# Reading a Leucine-Rich Repeat Surface, One Substitution at a Time

A lone tryptophan stands out among the loops that form this binding site. Around it lie histidines, acidic and basic side chains, and a few greasy residues. The target is a leucine-rich repeat domain-containing protein from Eggerthella, and the binder is a minibinder of 63 residues. Both the structures and the verdicts on binding are computed, not measured: each verdict reflects how a structure prediction model rated the interface.

Target: MKKSVLDSSINWEFNQFDGTLRISGTGKMPRFTQNKESGGFDDNPWNPIKNEIATLIVDEGVVSVSGAAFWKCKNLTRAIMPHVLHIHAGAFYECSALEEVAVEEIVTVGEGAFENCSSLRRIAPELSPSAKRKIESLVFVDECAFSGCESLDSVTFSNLKAIGRGAFYRCSSLQSVSCERLSSIAEHAFRECSSLSECRVCNGCVIAEGAFSKSALSSPTKFID

Starting binder: MEPIYNLFQDPNDKNKYPAYILYEDGSYTTSTATKEDKSDFSILTIDGREFVKERYTDIEEID

Folding the sequences together gives this model.
Amino acid sequence: MKKSVLDSSINWEFNQFDGTLRISGTGKMPRFTQNKESGGFDDNPWNPIKNEIATLIVDEGVVSVSGAAFWKCKNLTRAIMPHVLHIHAGAFYECSALEEVAVEEIVTVGEGAFENCSSLRRIAPELSPSAKRKIESLVFVDECAFSGCESLDSVTFSNLKAIGRGAFYRCSSLQSVSCERLSSIAEHAFRECSSLSECRVCNGCVIAEGAFSKSALSSPTKFID
Amino acid sequence: MEPIYNLFQDPNDKNKYPAYILYEDGSYTTSTATKEDKSDFSILTIDGREFVKERYTDIEEID
């Protein structure tokens, strides 16, 4: 049975037998309010069951995942949201069991959105093991967005324009990055990417201090048009 | 159309952040933000307007 999120056009439904949370409706997910005394998000309707969520499905029509919406969902293993345009700050912060994310139309990934998703190994348009991992829609990755994604082994964000400070900090399994339109890499973006052996960026890419500090690369390969 | 802000530190000026204001139709404009860090939040100034950004929430405009 679908329930409204904060009386918006966004609805949610939880299947207690398989742990699937389904988000449906149209438009933006409403912003949740942090309680300044407790630090929690009491108006988040799935907060009481956040440790029971194993699979997230976000239906077409829902254009965003709100800040901290799945913060510390410790048992979430898969997030299927191919039509989401914006994943906001901390949306999956410390989802330590999250292994796979399906995104196809994503435009922005907010500050710390996947920070310490230490099991995240696959970001692709679909979860099929044979599916290509190329994401063409992503334009902006904010500060620390994938910091601590220690199991992530490759990314191809072919239209990515800019990467925020520390965005891939401690992605220790990351072997290759292909971001041929990337024009700005902020401070420490790939710091401690100790396995990084290939990184392709835009010819005019501006690279900030420490971007590849303690990585296997000192500089990326610049794409020549 | 509701703007979404994405901020990246300017590698040539650590007090400035290029800001990308995204609109629901997929278009964007560029601007420059300044950022003042507090213990639990930051104040961002973008185009003369002030916003509160908490680390794990969205940007919210201050009157």
């Amino acid at each position: 049975m679908k329930k409204s999120v904060l009386d918006s056009s966004i609805n949610w439904e939880f299947n207690q037998f398989d742990g699937t949370l389904r988000i449906s409706g149209t438009g933006k997910m409403p912003r949740f309010t942090q309680n300044k005394e407790s630090g929690g998000f009491d108006d988040n309707p799935w907060n009481p069951i956040k440790n029971e969520i194993a699979t997230l499905i976000v239906d077409e029509g829902v254009v965003s995942v709100s800040g901290a919406a799945f913060w510390k969902c410790k048992n979430l293993t898969r997030a299927i949201m191919p039509h989401v345009l914006h994943i906001h700050a901390g949306a999956f912060y410390e989802c330590s069991a999250l292994e796979e994310v399906a995104v196809e139309e994503i435009v922005t990934v907010g500050e710390g959105a996947f920070e310490n998703c230490s099991s995240l190994r696959r970001i692709a348009p679909e979860l099929s093991p044979s599916a290509k991992r190329k994401i063409e829609s992503l334009v902006f990755v904010d500060e620390c967005a994938f910091s601590g994604c220690e199991s992530l082994d490759s990314v191809t964000f072919s239209n990515l324009k800019a990467i925020g400070r520390g965005a891939f900090y401690r992605c220790s399994s990351l072997q290759s990055v292909s971001c041929e339109r990337l024009s700005s890499i902020a401070e420490h973006a790939f710091r401690e990417c100790s396995s990084l052996s290939e990184c392709r960026v835009c010819n005019g890419c501006v690279i900030a201090e420490g971007a590849f500090s303690k990585s296997a690369l000192s500089s990326p390969t610049k794409f020549i048009d | 159309m509701e703007p979404i802000y994405n901020l990246f530190q300017d590698p040539n000026d650590k007090n400035k952040y290029p800001a990308y204001i995204l609109y629901e139709d997929g278009s964007y404009t560029t601007s420059t933000a300044t950022k003042e860090d507090k213990s639990d939040f930051s104040i961002l100034t973008i185009d003369g307007r002030e916003f509160v950004k908490e680390r794990y929430t969205d940007i919210e405009e201050i009157d």

The tryptophan is Trp71 of the target. Near it in the site are Arg31, His88, Tyr93, Glu111 and Glu115, while Phe140, Lys161, Ala162 and Arg165 lie in other loops. The model finds no reliable placement for the starting binder, which serves as the running best at the outset.

## E24K

Problem: Glu24 sits in a binder loop. With no trustworthy placement, no contact can be assigned to it. The mutant swaps its negative charge for lysine's positive one. What happens to the score?

Solution: The mutant scores below the running best, so Glu24 stays. The lysine version has no dependable placement either, and contacts therefore cannot explain the drop.

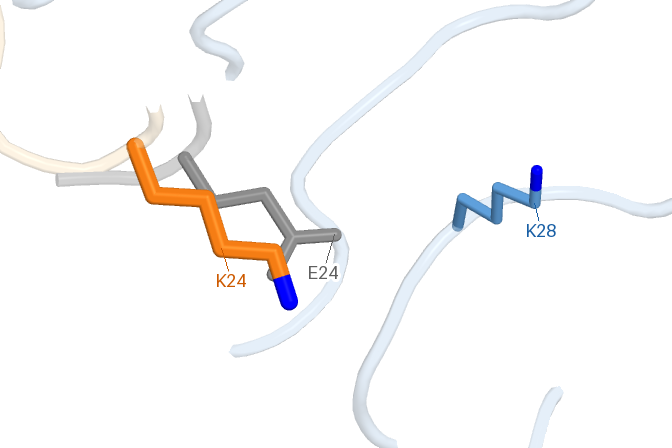
Close-up of E24K with the target's Lys28; the old side chain is gray, the new one orange and the target's residue blue. Only one of the repeated predictions is pictured each time, with dashes for its possible hydrogen bonds; the text goes by what most predictions agree on, which may be fewer bonds.

## N12K and E54K

Problem: Two binder loop residues become lysine together: Asn12, which is neutral, and Glu54, which is acidic. Neither has a reliable contact beforehand. Does added positive charge suit this target?

Solution: Predicted binding is improved, and both substitutions are carried forward. The binder now has a credible modelled placement, with Lys12 lightly touching the target's Val206 and Lys54 grazing its Glu111. A lysine near Glu111 is a plausible charge match, but the pair was tested together, so neither can claim the gain.

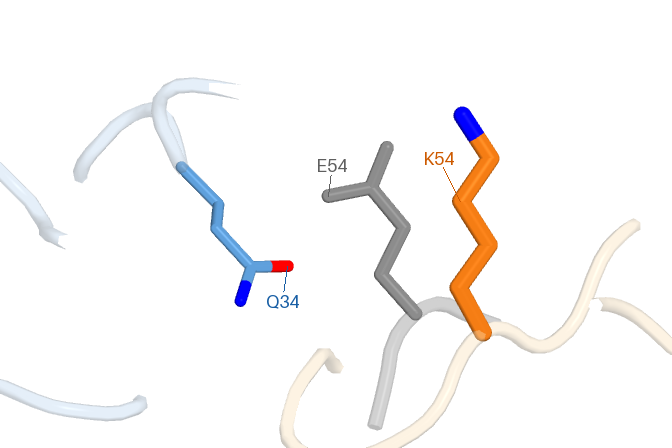
Close-up of E54K with the target's Gln34.

## F8V, L22Q, R55N and T57I

Problem: Four binder residues change at once. Phe8, on the first strand, rests against the target's Phe140, Ala162 and Gly164. Leu22, on the second, meets His86 and Thr108. In a loop, Arg55 forms salt bridges with Glu111 and Glu115, and Thr57 touches Gln34 and Phe41. Can the interface absorb all four?

Solution: The mutant falls far below the running best and is dropped. The modelled placement is lost, and all four sets of contacts go with it. A likely factor is the combined loss of greasy bulk and positive charge, though the bundle hides which substitution matters most.

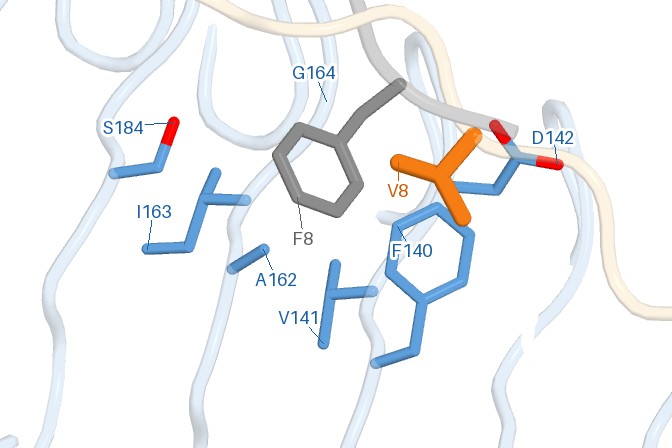
Close-up of F8V, laid onto the earlier design's pose, with the target's Phe140, Val141, Asp142, Ala162, Ile163, Gly164 and Ser184.

## R55K and D58E

Problem: Both substitutions keep their charge. Arg55 of the binder pairs with the target's Glu111 and Glu115. Asp58, in the same loop, hydrogen-bonds to His88 and also reaches Arg31 through its backbone. Is charge alone enough?

Solution: Predicted binding is essentially unchanged, and the running best stands. Lys55 makes only slight contact with Glu111, while Glu58 lies against Arg31, Gly67 and His88 and hydrogen-bonds to the backbone of Gly67. Perhaps the longer acid offsets the weaker contact at 55, but the pair cannot settle that.

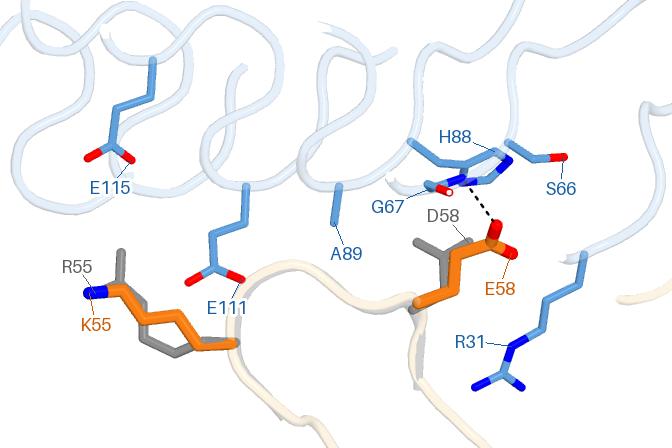
Close-up of R55K and D58E with the target's Arg31, Ser66, Gly67, His88, Ala89, Glu111 and Glu115.

## I59M and E60D

Problem: Near the binder's tail, Ile59 hydrogen-bonds to the target's Arg31 through its backbone, and Glu60 brushes the same arginine. Methionine is still greasy and aspartate still acidic. Are such mild swaps safe?

Solution: Together they are predicted to be severely damaging, and neither is kept. The model no longer places the binder reliably. The shorter acid may reach Arg31 less well, but the contacts do not show which substitution is responsible.

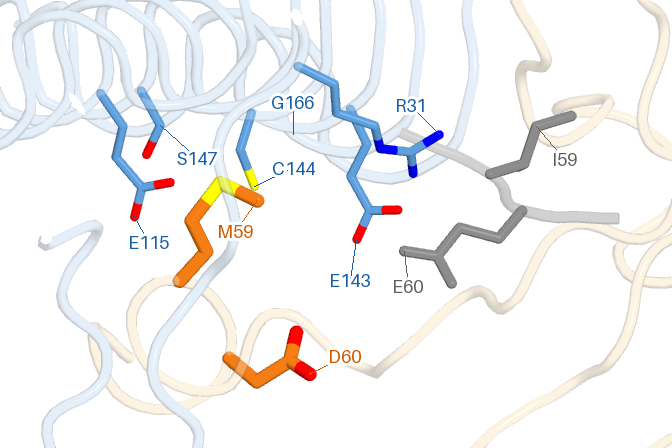
Close-up of I59M and E60D, laid onto the earlier design's pose, with the target's Arg31, Glu115, Glu143, Cys144, Ser147 and Gly166.

## E24R and Y56W

Problem: Glu24 of the binder now rests against the target's Val63. Tyr56 is much busier: it lies against Trp71, Tyr93, Gly112 and Glu115, hydrogen-bonds to Glu115, and bonds to Glu111 through its backbone. Here Glu24 becomes arginine and Tyr56 becomes tryptophan. Can a larger aromatic ring stand in for tyrosine?

Solution: The modelled interaction gets far weaker, so both original residues remain. No reliable placement survives. Tryptophan is bulkier and lacks tyrosine's hydroxyl, which may suit this crowded spot poorly, although E24R could share the blame.

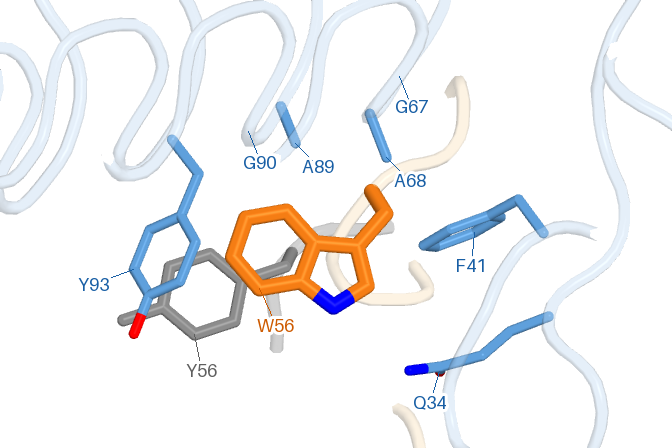
Close-up of Y56W with the target's Gln34, Phe41, Gly67, Ala68, Ala89, Gly90 and Tyr93.

## N6L

Problem: Asn6, on the binder's first strand, lightly touches the target's Thr108, Phe140 and Asp142. Leucine exchanges a polar side chain for a greasy one. Does that fit a neighborhood containing both Phe140 and Asp142?

Solution: The model says no: the mutant scores far below the running best, and Asn6 stays. The placement becomes unreliable. Leucine cannot offer Asp142 a polar partner, but that light contact hardly accounts for so large a fall.

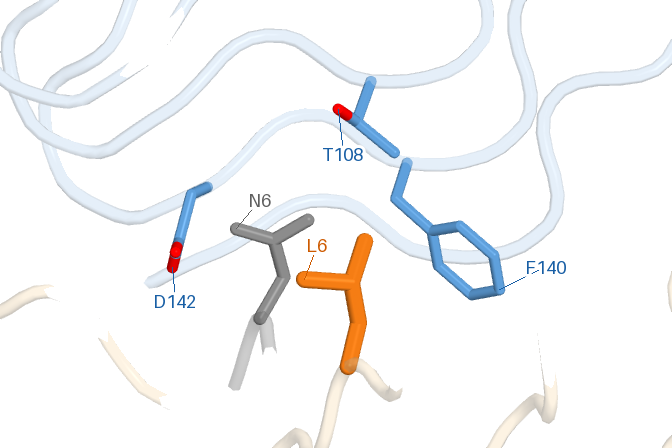
Close-up of N6L with the target's Thr108, Phe140 and Asp142.

## I59T

Problem: Ile59 returns, this time alone. Its only modelled contact is the backbone hydrogen bond to the target's Arg31, which does not depend directly on the side chain. Should threonine, smaller and more polar, be harmless?

Solution: It is predicted to be highly damaging, and isoleucine is retained. The reliable placement disappears. Since the one contact comes from the backbone, it does not explain why the side chain matters so much.

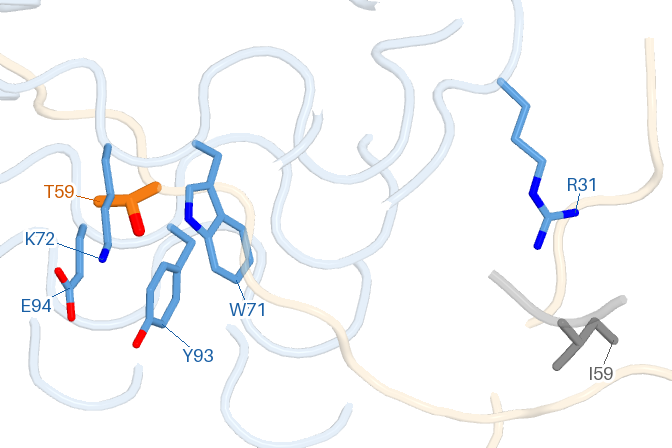
Close-up of I59T, laid onto the earlier design's pose, with the target's Arg31, Trp71, Lys72, Tyr93 and Glu94.

## P18T

Problem: Pro18 lies on the binder's second strand and has no steady contact with the target. Can replacing it with threonine matter at all?

Solution: Yes, the mutant scores above the running best, and Thr18 is carried forward. It still has no steady contact with the target. Elsewhere, the binder's Tyr20 gains contact with Lys161, while Glu2 loses a salt bridge to Lys28, Leu22 loses Thr108, and Tyr23 loses a backbone hydrogen bond to His86. This tally does not explain the gain.

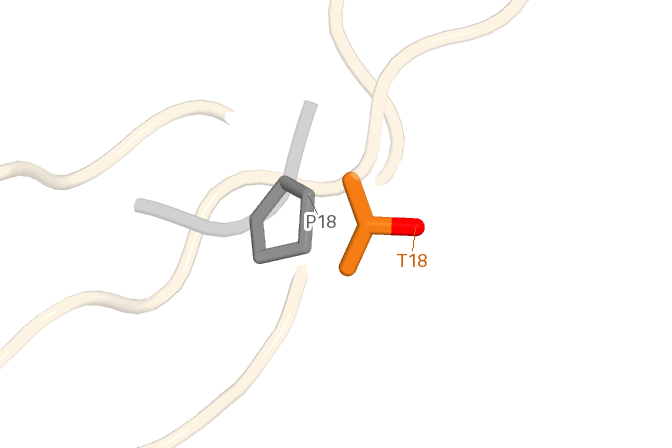
Close-up of P18T; no target residue is close enough to be drawn.

## Q9E, T29V, F41Y and D58E

Problem: Gln9, on the binder's first strand, lightly touches the target's Glu187. Thr29 and Phe41 of the binder have no steady target contact. Asp58 engages His88 and, through its backbone, Arg31. What do a new acid, a longer acid and two changes away from the interface do together?

Solution: Predicted binding is improved, and all four substitutions join the running best. Glu9 forms a salt bridge with Arg165, despite sitting near the like-charged Glu187. Glu58 forms one with Arg31, lies against His88 and hydrogen-bonds to the backbone of Gly67. Opposite charges plausibly help at both places, but the contribution of each substitution remains unknown.

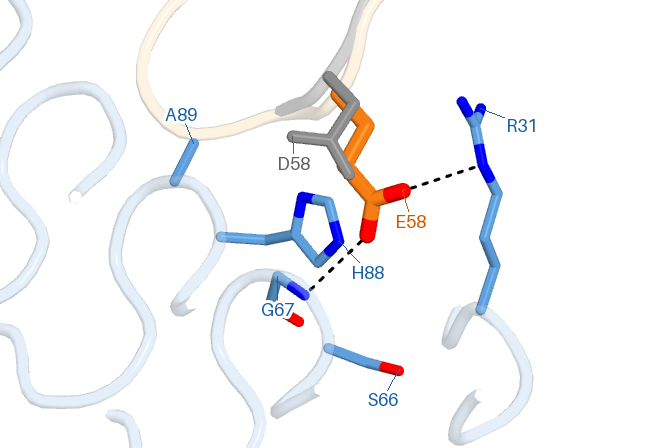
Close-up of D58E with the target's Arg31, Ser66, Gly67, His88 and Ala89.

## N6L in the new background

Problem: The same substitution is tested again, now in a binder carrying Thr18, Glu9, Val29, Tyr41 and Glu58. Asn6 rests against the target's Phe140. Does leucine fare as before?

Solution: This time it is predicted to be advantageous, and Leu6 is kept. It maintains the contact with Phe140, where a greasy side chain is a sensible match. Lys12 gains a hydrogen bond to the backbone of Ile207, and Glu58 shifts its bonding from Gly67 to His88 and the backbone of Ala89. The reversal suggests that the value of leucine depends on the rest of the binder.

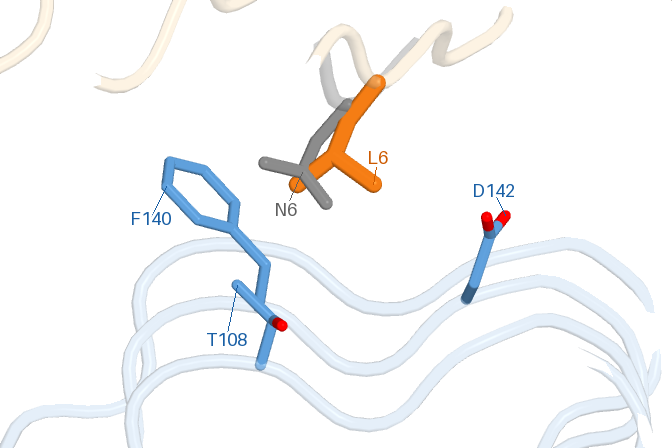
Close-up of N6L in the new background, with the target's Thr108, Phe140 and Asp142.

## Y28N and T57I

Problem: Tyr28, on the binder's third strand, lies against the target's Phe140. Thr57, in a loop, makes slight contact with Ala89 and Glu111. The mutant places asparagine at 28 and isoleucine at 57. Which counts for more, the lost ring or the added grease?

Solution: The pair scores far below the running best and is rejected. Ile57 does meet the target's Gln34 and Phe41, and Arg55 gains a salt bridge to Glu115, yet Asn28 only grazes Lys161. Losing an aromatic partner for Phe140 may be costly, though the two substitutions are not separated.

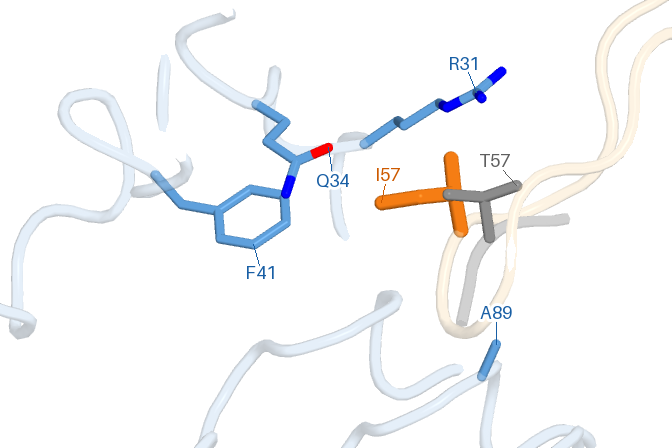
Close-up of T57I with the target's Arg31, Gln34, Phe41 and Ala89.

## E9R, R55K, T57R and E58D

Problem: Glu9 of the binder pairs with the target's Arg165, and Arg55 with Glu111. Thr57 has light contacts, while Glu58 bonds to His88 and the backbone of Ala89. Position 9 now reverses its charge, 57 gains one, and 55 and 58 keep theirs. Does the balance hold?

Solution: Predicted binding is drastically reduced, so none of the four is adopted. The reliable placement is gone. Arginine at 9 would put like charge near Arg165, a reasonable suspect but not a proven one in a bundle of four.

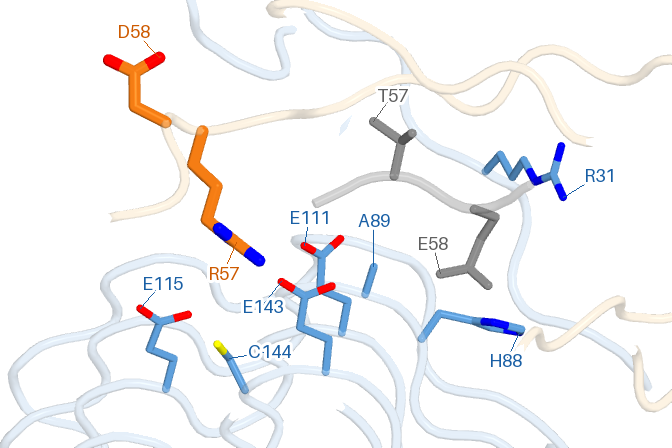
Close-up of T57R and E58D, laid onto the earlier design's pose, with the target's Arg31, His88, Ala89, Glu111, Glu115, Glu143 and Cys144.

## T57R

Problem: One member of that bundle now stands alone. Thr57 of the binder slightly touches the target's Ala89 and Glu111. Is arginine acceptable here?

Solution: It is predicted to be tolerated, with a score about level with the running best, which keeps threonine. Arg57 rests against the target's Phe41, while Lys12 loses its bond to Ile207 and Arg55 its salt bridge to Glu111. The new contact may compensate for those losses.

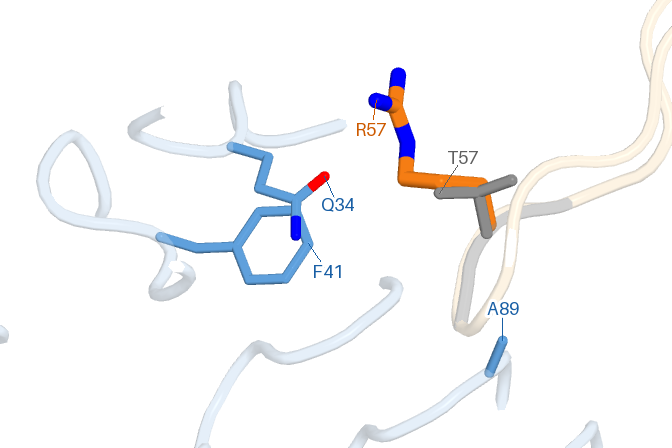
Close-up of T57R with the target's Gln34, Phe41 and Ala89.

## E60Y

Problem: Glu60, in the binder's tail loop, forms a salt bridge with the target's Arg31. Tyrosine brings an aromatic ring but no negative charge. Is that a fair trade?

Solution: The modelled interaction gets weaker, and Glu60 stays. Tyr60 still lies against Arg31, and Phe8 gains contact with Asp142, but the salt bridge is gone. Lys12 and Glu58 also lose hydrogen bonds. Arg31 probably favors an acid over a neutral ring.

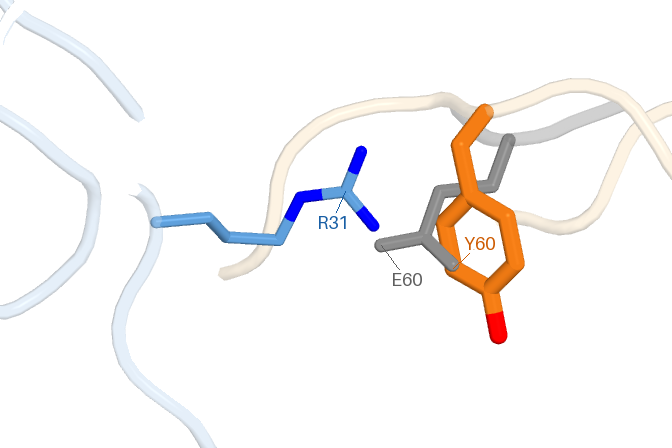
Close-up of E60Y with the target's Arg31.

## R55P

Problem: Arg55 of the binder holds a salt bridge to the target's Glu111. Proline has no charge to offer. How much is that bridge worth?

Solution: Apparently little, as predicted binding is about unchanged and the running best keeps arginine. Pro55 merely grazes Glu111. The prediction seems not to depend on this particular charge pair.

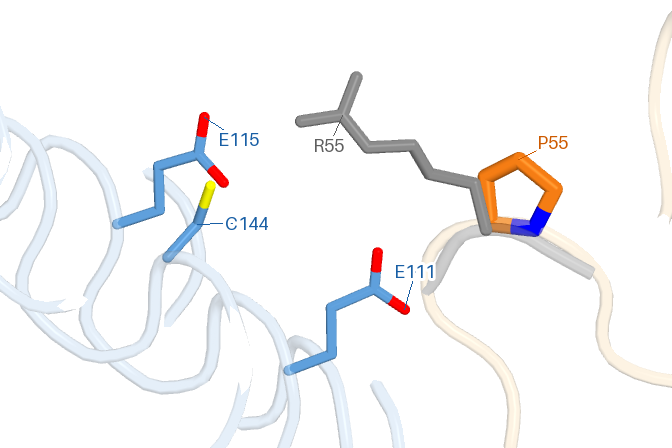
Close-up of R55P with the target's Glu111, Glu115 and Cys144.

## E9N and K54E

Problem: Glu9 of the binder pairs with the target's Arg165, and Lys54 brushes Glu111. Asparagine removes the first charge, and glutamate reverses the second. Can new partners make up for this?

Solution: They do not; the mutant scores far below the running best and is set aside. Glu54 finds a salt bridge with Arg31, and Lys14 finds one with Glu209. Against that, Asn9 scarcely meets Arg165, Arg55 loses Glu111, and Glu58 loses the backbone of Ala89. The lost acid at 9 may contribute, but the two substitutions are confounded.

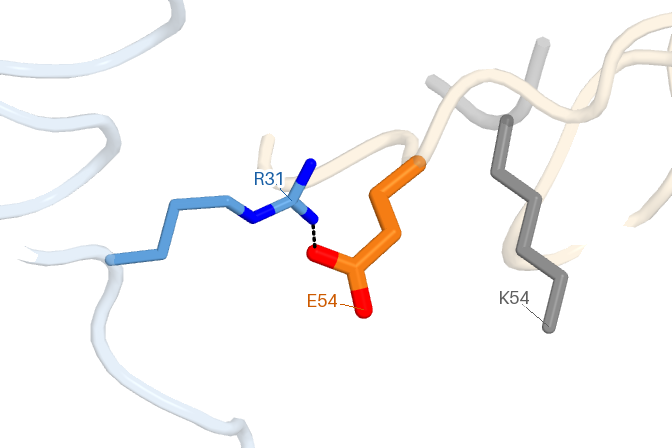
Close-up of K54E with the target's Arg31.

## T30S and R55K

Problem: Thr30, on the binder's third strand, has no steady target contact. Arg55 has its salt bridge to the target's Glu111. Serine and lysine are both close relatives of the residues they replace. Do such small changes register?

Solution: The mutant scores above the running best, and both substitutions are kept. Lys55 touches Glu111 only lightly, while Tyr28 gains contact with Lys161. That contact may help, but nothing here shows which substitution brings the gain.

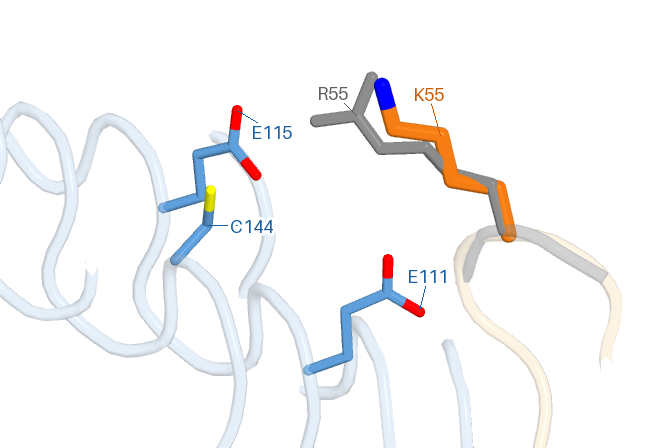
Close-up of R55K with the target's Glu111, Glu115 and Cys144.

## The best design

This last mutant is the overall best, and it is predicted to be far better than the starting binder. It carries N6L, Q9E, N12K, P18T, T29V, T30S, F41Y, E54K, R55K and D58E.

Final binder: MEPIYLLFEDPKDKNKYTAYILYEDGSYVSSTATKEDKSDYSILTIDGREFVKKKYTEIEEID

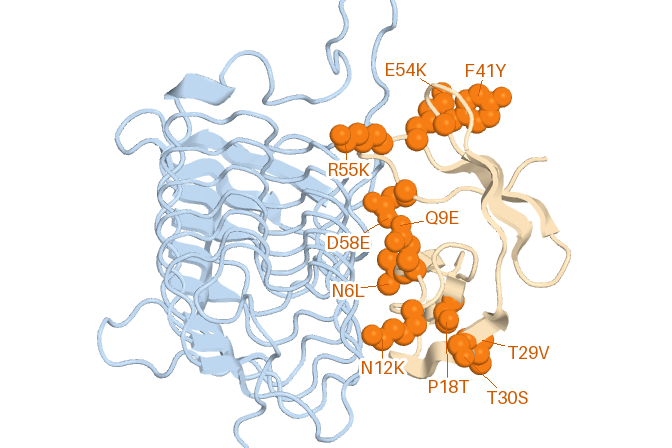
The whole final complex, with the target pale blue, the binder pale orange and the side chains that differ from the start as orange spheres.

## What this target wants from a binder

The predictions favor an aromatic and greasy patch facing Phe140: Leu6, Phe8, Tyr20, Leu22 and Tyr28 all meet it in the final model. Losses at 8, 22 and 28 came only in damaging bundles, so their separate worth is uncertain. Leucine at 6 helped only in the later background.

Around Trp71 and Tyr93, Tyr56 is the one to keep; tryptophan there scored far lower, though alongside another substitution. Arg31 favors an acid at 60, where tyrosine alone was worse. Glutamate at 58 suits His88 and the backbone of Ala89, and an acid at 9 suits Arg165, but both rest on combined tests.

Lysines at 12 and 54 arrived together with a gain. Position 55 is forgiving: proline alone changed almost nothing. Position 57 accepts arginine. Ile59 is best left alone, since threonine by itself was predicted to be highly damaging for reasons the contacts do not reveal.

Avoid removing the acid that faces Arg31, and be wary of stripping aromatic or greasy bulk near Phe140. Do not dismiss positions without target contacts either: P18T alone improved the prediction. Whether any of these designs truly binds remains unknown.